Scientist: The target is a protein-tyrosine-phosphatase from Bacteroidales bacterium: MKYLFLCQGNVCRSNMAEEILKERLMQINSDSLVDSAGFEPYLIGEETDKRAQNALLTKGYKPSTHRARLFQKTDFDDFDKIYVMDANIYRLVKEMARNNKDIEKIDYLMNEAYPEKNIPIVDPSFSDNLNDFINTIEMIENAIDAIIEKYEK

The starting design is an 88-residue minibinder: SSEAERKVDELFERVEKRKDSFLHRAMKEGEQFNNEIFRLFLDYLRRMFYHGLEQRRGNPRLRRRIERFEEEIMEEAERLWEEYLRQQ

Folding the sequences together gives this model.
């Protein structure tokens, strides 16, 4: 399986999701691949937010080495599952979809834990509170545990 | 209090880091960071300040401190960007 996580900037939410899924895949010796991308051209090449890194470390994950990149139409060809963090990201990805096969790859990440609810993962990167980053990780963990159970058994 | 002061300092560090990182990447990667992208980046910095101000609604002194820093950083970013363009 090939999984892609999308958030607005590709410096926080999608980066954390990538590391969490990588850790789960490693635990089960899965060959599945994980990547992340975003939509903000002024952030291309930027490192993951330091607070997201600190929250990952606090929860026992490896730090992200990902550099921000733009989502591309060719990502529809390269990935089996494309997970979006919120409604704005869903709209941006859907506008780039070429056909129904592309659209069928797109879903809210949290729909894996709570089907058809479209629960957003709110961007913690403008918060002063490290707990907002930890809470974001815990939401993502719930969805990723469901992904593992459904697709990686 | 000192915790409130520290969080403002941390906001300023994040803004400085984003500005320095953008300019460094522009110098290294060149043409993909044009004036349009620079203007979007300035809007991104303004969002950071907007949220910083929102979190300090009840503290006029810290809000003024943020506003002064915002003015200084935006002027500095514009100046450094113009200097970079002159060297191209």
């Amino acid at each position: 399986m090939k999984y892609l996580f999308l958030c607005q900037g590709n410096v926080c939410r999608s980066n954390m999701a990538e590391e969490i899924l990588k850790e789960r895949l490693m635990q089960i010796n899965s060959d599945s691949l994980v990547d992340s991308a975003g939509f903000e051209p002024y952030l291309i090449g930027e490192e993951t937010d330091k607070r997201a890194q600190n929250a990952l470390l606090t929860k026992g994950y490896k730090p992200s080495t990902h550099r921000a990149r733009l989502f591309q139409k060719t990502d529809f060809d390269d990935f089996d599952k494309i997970y979006v963090m919120d409604a704005n990201i869903y709209r941006l990805v859907k506008e780039m979809a070429r056909n129904n096969k592309d659209i069928e790859k797109i879903d809210y990440l949290m729909n894996e834990a709570y089907p058809e609810k479209n629960i957003p993962i709110v961007d913690p990167s403008f918060s002063d509170n490290l707990n907002d980053f930890i809470n974001t990780i815990e939401m993502i963990e719930n969805a990723i545990d469901a992904i593992i159970e459904k697709y990686e058994k | 209090s000192s915790e409130a002061e520290r969080k403002v300092d941390e906001l300023f560090e994040r803004v400085e880091k984003r500005k320095d990182s953008f300019l460094h990447r522009a110098m290294k990667e060149g043409e993909q960071f044009n004036n349009e992208i620079f203007r979007l980046f300035l809007d991104y910095l303004r969002r950071m300040f907007y949220h910083g101000l929102e979190q300090r609604r009840g503290n006029p002194r810290l809000r003024r401190r943020i506003e002064r820093f915002e003015e200084e950083i935006m002027e500095e970013a514009e100046r450094l960007w113009e200097e970079y363009l002159r060297q191209q």

How does it sit?

Colleague: Two helices and their connecting loop surround target Tyr42 with hydrophobic side chains. The first helix also pairs arginines with target Glu46 and Asp49, the second covers target Phe126, and both reach target Asp128. All structures and outcomes here are computed, not measured.

Scientist: With that as the reference, the first round changes binder Arg14 to Lys, Arg18 to Ile, Ile37 to Tyr and Leu40 to Arg. What happens?

Colleague: Arg14 meets target Arg51 and Asp128, Arg18 pairs with target Glu46 and Asp49, and the other two touch Tyr42. The variant ranks far lower, with no reliable placement. Lost salt bridges and a charge in the hydrophobic cluster are plausible causes.

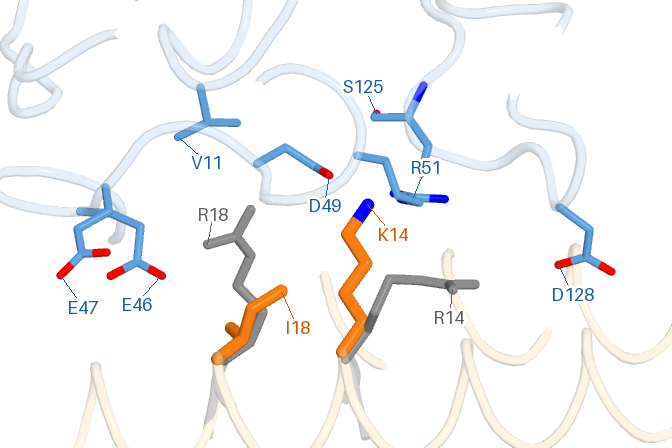
Arg18 to Ile and Arg14 to Lys are overlaid on the reference pose near target Glu46, Asp49, Arg51 and Asp128, with old side chains gray, new ones orange and target residues blue. Each close-up shows one of several predicted models, with close polar atoms joined by dashes; the description keeps to bonds found in a majority of the models.

Scientist: What about Ala4 to Asp and Lys17 to Glu, in the first helix?

Colleague: Ala4 has no lasting contact, and Lys17 grazes target Glu47. The pair is predicted to boost binding and becomes the reference. Glu17 forms a salt bridge with target Lys50, a likely benefit of reversing the charge, though neither substitution is tested alone.

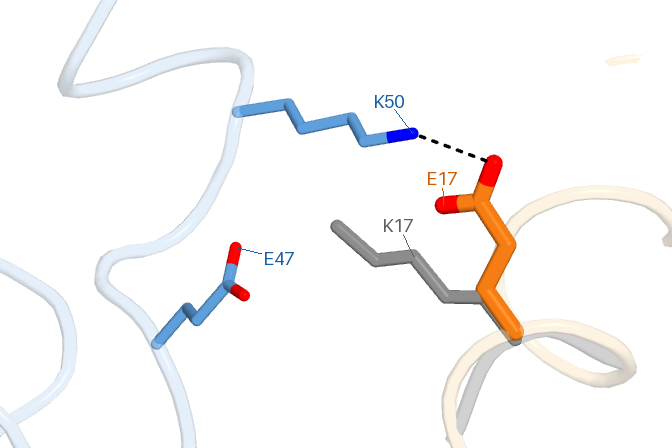
Lys17 to Glu is shown with target Glu47 and Lys50.

Scientist: And Lys7 to Tyr with Tyr44 to Arg?

Colleague: Lys7 hydrogen-bonds to the target's Asp128 backbone, while Tyr44 lies against target Tyr42 and Phe126. Predicted affinity is much lower. Tyr7 touches Asp128 without that bond, Arg44 keeps only Tyr42, and binder Gln55 loses its bond to the Phe126 backbone. The hold on that target loop probably loosens.

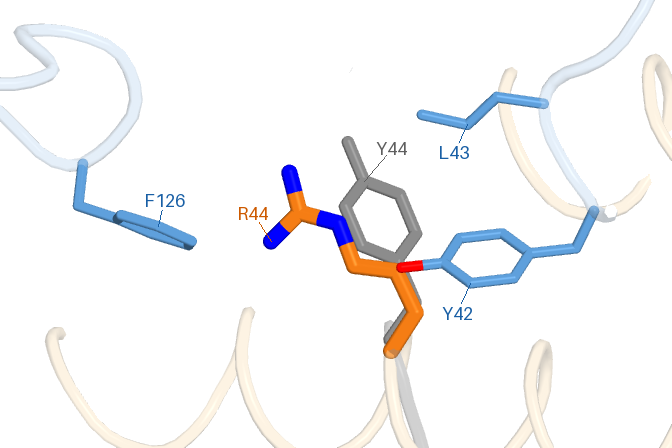
Tyr44 to Arg is shown with target Tyr42, Leu43 and Phe126.

Scientist: Next come Gln32 to Phe and Phe33 to Val in the binder's loop, with Phe41 to Leu and Arg47 to Lys in its second helix.

Colleague: Gln32 brushes target Ile44, both phenylalanines touch Tyr42, and Arg47 contacts Phe126 and pairs with target Glu40. This ranks far lower. No dependable pose emerges, but smaller side chains may leave Tyr42 poorly enclosed.

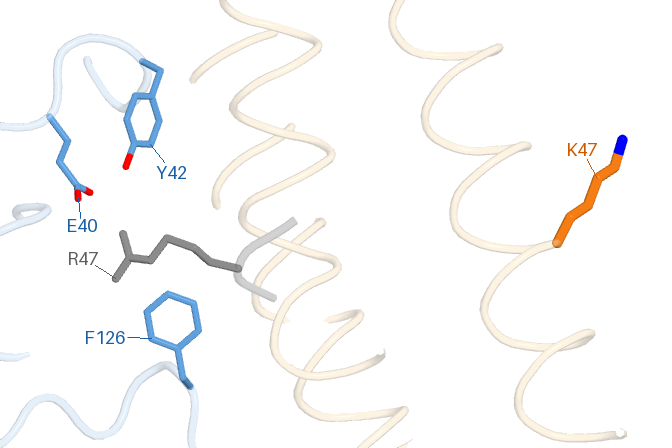
Arg47 to Lys is overlaid on the reference pose beside target Glu40, Tyr42 and Phe126.

Scientist: Suppose Arg47 to Lys comes with Met27 to Ala, Ile37 to Val and Leu40 to Met.

Colleague: Arg47 meets Glu40 and Phe126, Met27 has no steady partner, Ile37 touches target Pro41 and Tyr42, and Leu40 touches only Tyr42. This is expected to be a stronger binder, so all four enter the reference. Val37 keeps its partners, Met40 adds Pro41, and Lys47 stays on Phe126 without the salt bridge. Flexible methionine beside a smaller valine may fit better, though the credit cannot be divided.

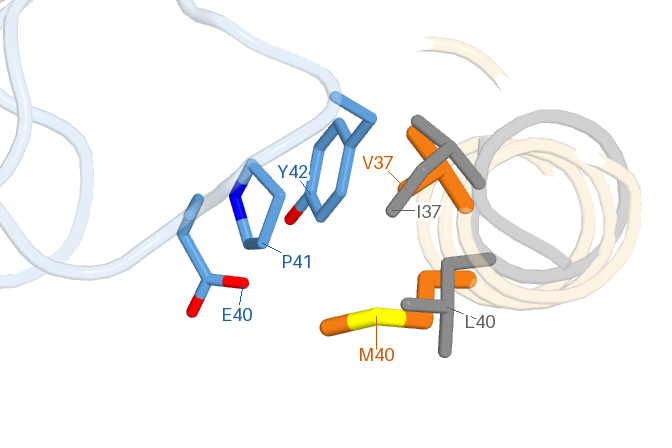
Ile37 to Val and Leu40 to Met appear with target Glu40, Pro41 and Tyr42.

Scientist: How about Arg14 to Val, Val37 to Ile, Tyr44 to Asn and Gln55 to Arg?

Colleague: On the target, these binder residues respectively touch Arg51, Pro41 with Tyr42, Tyr42 with Phe126, and Phe126 with Asp128. The set is predicted to impair binding severely, and its placement is uncertain. Removing the ring between two target aromatics could contribute.

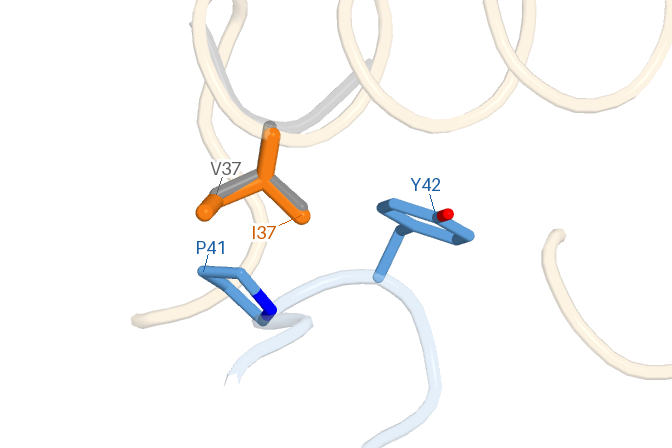
Val37 to Ile is overlaid on the reference pose near target Pro41 and Tyr42.

Scientist: What of Arg18 to Ala, Phe33 to Tyr, Tyr44 to Phe and Met48 to Leu?

Colleague: Arg18 pairs with Glu46 and Asp49, Phe33 touches Tyr42, Met48 touches Phe126, and Tyr44 touches both rings. The variant ranks much lower. Those ring contacts persist, and Tyr33 and binder Arg14 gain hydrogen bonds to the target backbone. Ala18 reaches nothing, however, and the lost salt bridges may outweigh the gains.

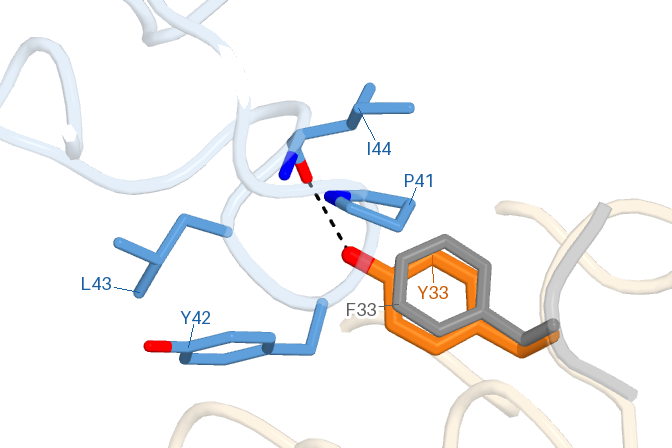
Phe33 to Tyr appears with target Pro41, Tyr42, Leu43 and Ile44.

Scientist: Another round has Asp4 to Glu, Gln32 to Arg, Met40 to Leu and Gln55 to Arg.

Colleague: Asp4 has no regular partner, Gln32 rests on Ile44, Met40 on Pro41 and Tyr42, and Gln55 meets Phe126 and Asp128. Predicted affinity is lower. Arg32 keeps Ile44 and Arg55 adds a salt bridge to Asp128, but Leu40 misses Pro41 and binder Lys7 loses its backbone bond. Those losses may cost more than the bridge returns.

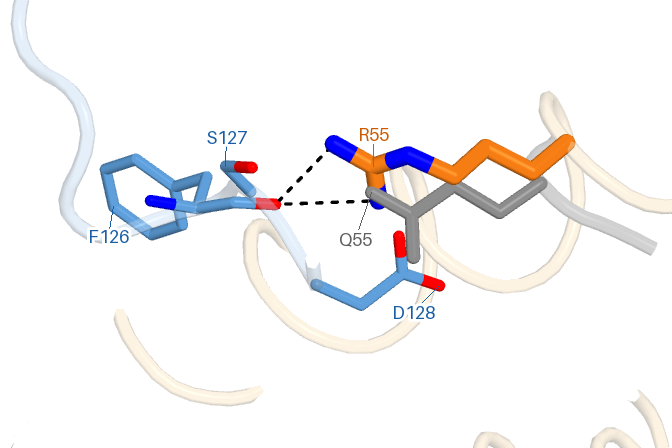
Gln55 to Arg is shown with target Phe126, Ser127 and Asp128.

Scientist: And Lys7 to Asn with Leu85 to Val?

Colleague: Lys7 bonds to the Asp128 backbone, while Leu85, in the third helix, is outside the interface. These are predicted to diminish binding. Asn7 still touches Asp128 but seems too short to make the bond, and binder Gln55 gaining one there apparently does not compensate.

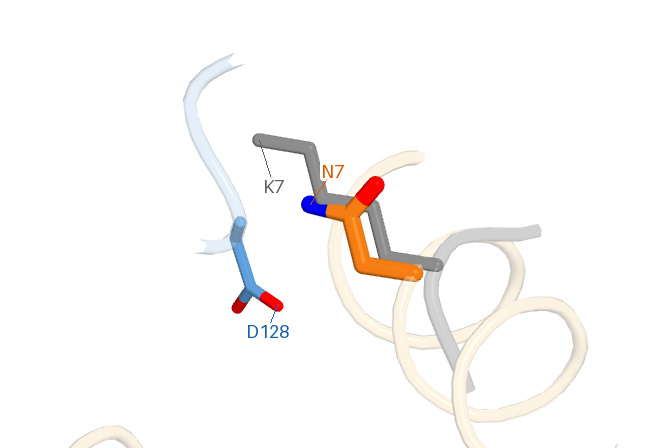
Lys7 to Asn appears beside target Asp128.

Scientist: What about Phe41 to Leu and Arg63 to Glu?

Colleague: Phe41 lies against Tyr42, and Arg63 makes no lasting contact. A weaker binder is expected. Leu41 still reaches Tyr42, but binder Phe33 no longer does, and Arg18 loses target Asp49. The larger ring may support its neighbors.

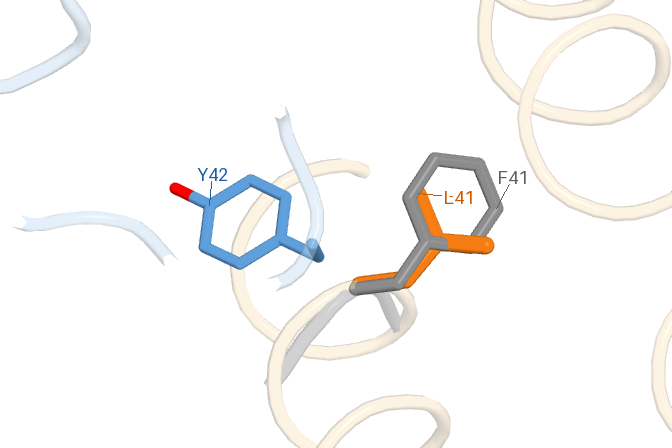
Phe41 to Leu appears beside target Tyr42.

Scientist: And Arg68 to Glu with Met74 to Ile?

Colleague: Both sit in the third helix, off the interface. Predicted affinity is essentially unchanged, and the reference stays. Neither new side chain engages the target, which probably explains it.

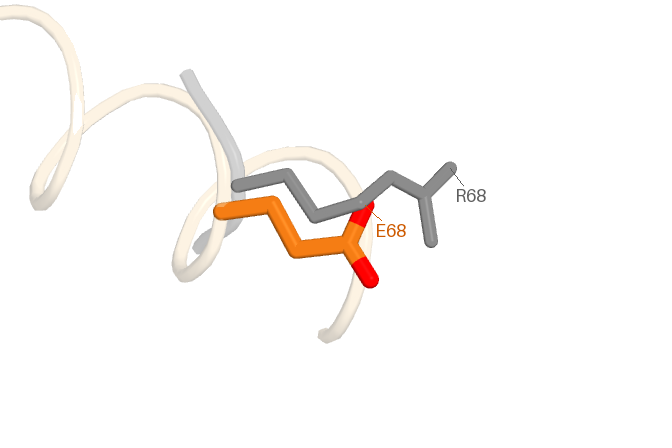
Arg68 to Glu is shown with no target residue close enough to draw.

Scientist: How do Val37 to Ile and Met40 to Ile fare?

Colleague: Both current residues cover Pro41 and Tyr42. The pair ranks far lower. Ile37 keeps both contacts, but Ile40 loses Pro41. Binder Lys7 also loses its backbone bond, and Arg25 its contact with target Leu43. Neighboring isoleucines, branched near the backbone, may fit awkwardly and shift the binder.

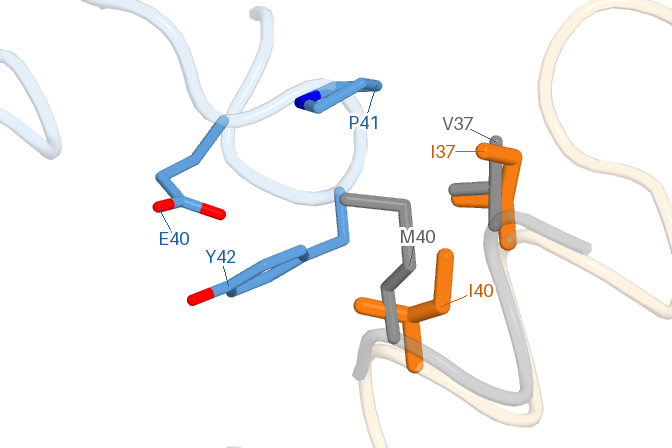
Val37 to Ile and Met40 to Ile appear with target Glu40, Pro41 and Tyr42.

Scientist: Consider Glu17 to Ile, Phe22 to Tyr, Met40 to Ala and Tyr44 to Leu.

Colleague: Glu17 pairs with Lys50, and the others surround Tyr42, with Met40 also on Pro41 and Tyr44 on Phe126. This is predicted to diminish binding sharply. Tyr22 and Leu44 keep their partners, but Ile17 loses Lys50, Ala40 loses Pro41, and Arg18 loses Asp49. Weaker charge pairing and thinner packing probably combine.

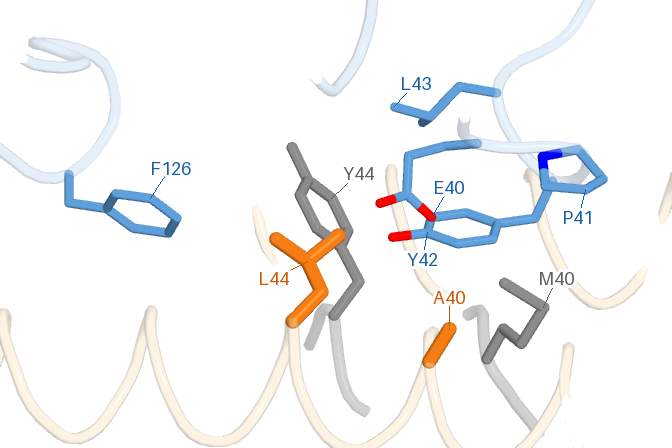
Tyr44 to Leu and Met40 to Ala are shown with target Pro41, Tyr42 and Phe126.

Scientist: What about Lys7 to Tyr with Arg14 to Asp?

Colleague: Lys7 bonds to the Asp128 backbone, and Arg14 leans on target Arg51 despite their like charges. Predicted affinity is far lower. Tyr7 lacks the bond, Asp14 scarcely reaches Arg51, and binder Tyr44 leaves Phe126. Aspartate may be too short to exploit its opposite charge.

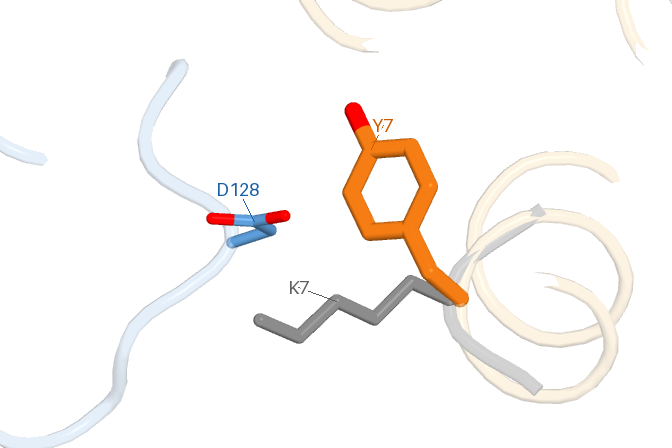
Lys7 to Tyr appears beside target Asp128.

Scientist: And Gln32 to Pro, Met40 to Leu, Lys47 to Arg and Gln55 to Arg?

Colleague: Gln32 touches Ile44, Met40 covers Pro41 and Tyr42, Lys47 rests on Phe126, and Gln55 meets Phe126 and Asp128. The variant ranks lower. Pro32 loses Ile44, yet Leu40 keeps both partners, Arg47 hydrogen-bonds to Tyr42, and Arg55 pairs with Asp128. The contacts do not readily explain the drop, though proline might strain the loop.

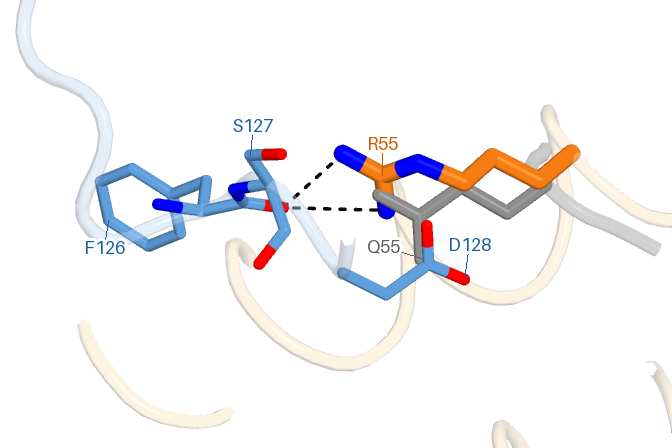
Gln55 to Arg appears with target Phe126, Ser127 and Asp128.

Scientist: Which design ranks highest overall?

Colleague: The one carrying Ala4 to Asp, Lys17 to Glu, Met27 to Ala, Ile37 to Val, Leu40 to Met and Arg47 to Lys: SSEDERKVDELFERVEERKDSFLHRAAKEGEQFNNEVFRMFLDYLRKMFYHGLEQRRGNPRLRRRIERFEEEIMEEAERLWEEYLRQQ

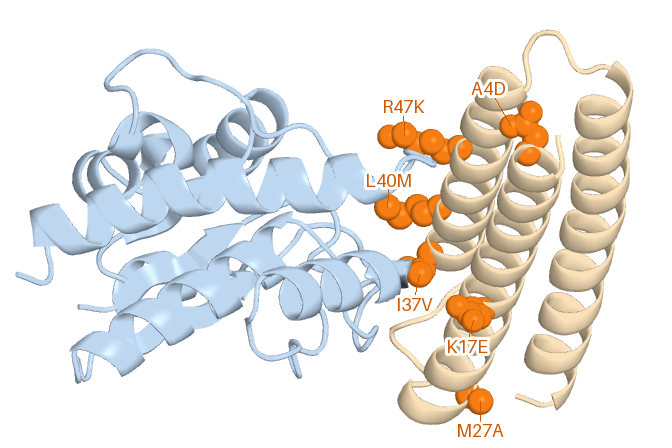
The whole complex shows the target in pale blue and the binder in pale orange, with side chains that differ from the start as orange spheres.

Scientist: So what does this target want from a binder?

Colleague: The predictions favor a hydrophobic enclosure for target Pro41 and Tyr42, with aromatics at binder positions 22, 33, 41 and 44, and compact Val37 beside flexible Met40. Binder Tyr44, Lys47, Met48 and His51 cover target Phe126.

Around that core, they favor complementary charges: binder Glu17 for target Lys50, Arg18 and Arg25 for the acidic patch around Glu46, and Arg56 for Asp128. Long hydrogen-bond donors, Lys7 and Gln55, hold the target backbone at Asp128 and Phe126.

They disfavor variants that replace Lys7, remove Arg18's charge, give up the rings at 41 or 44, or put isoleucine at both 37 and 40. Added polar contacts do not reliably offset such losses. Since the substitutions come in groups, each single-position preference remains an inference.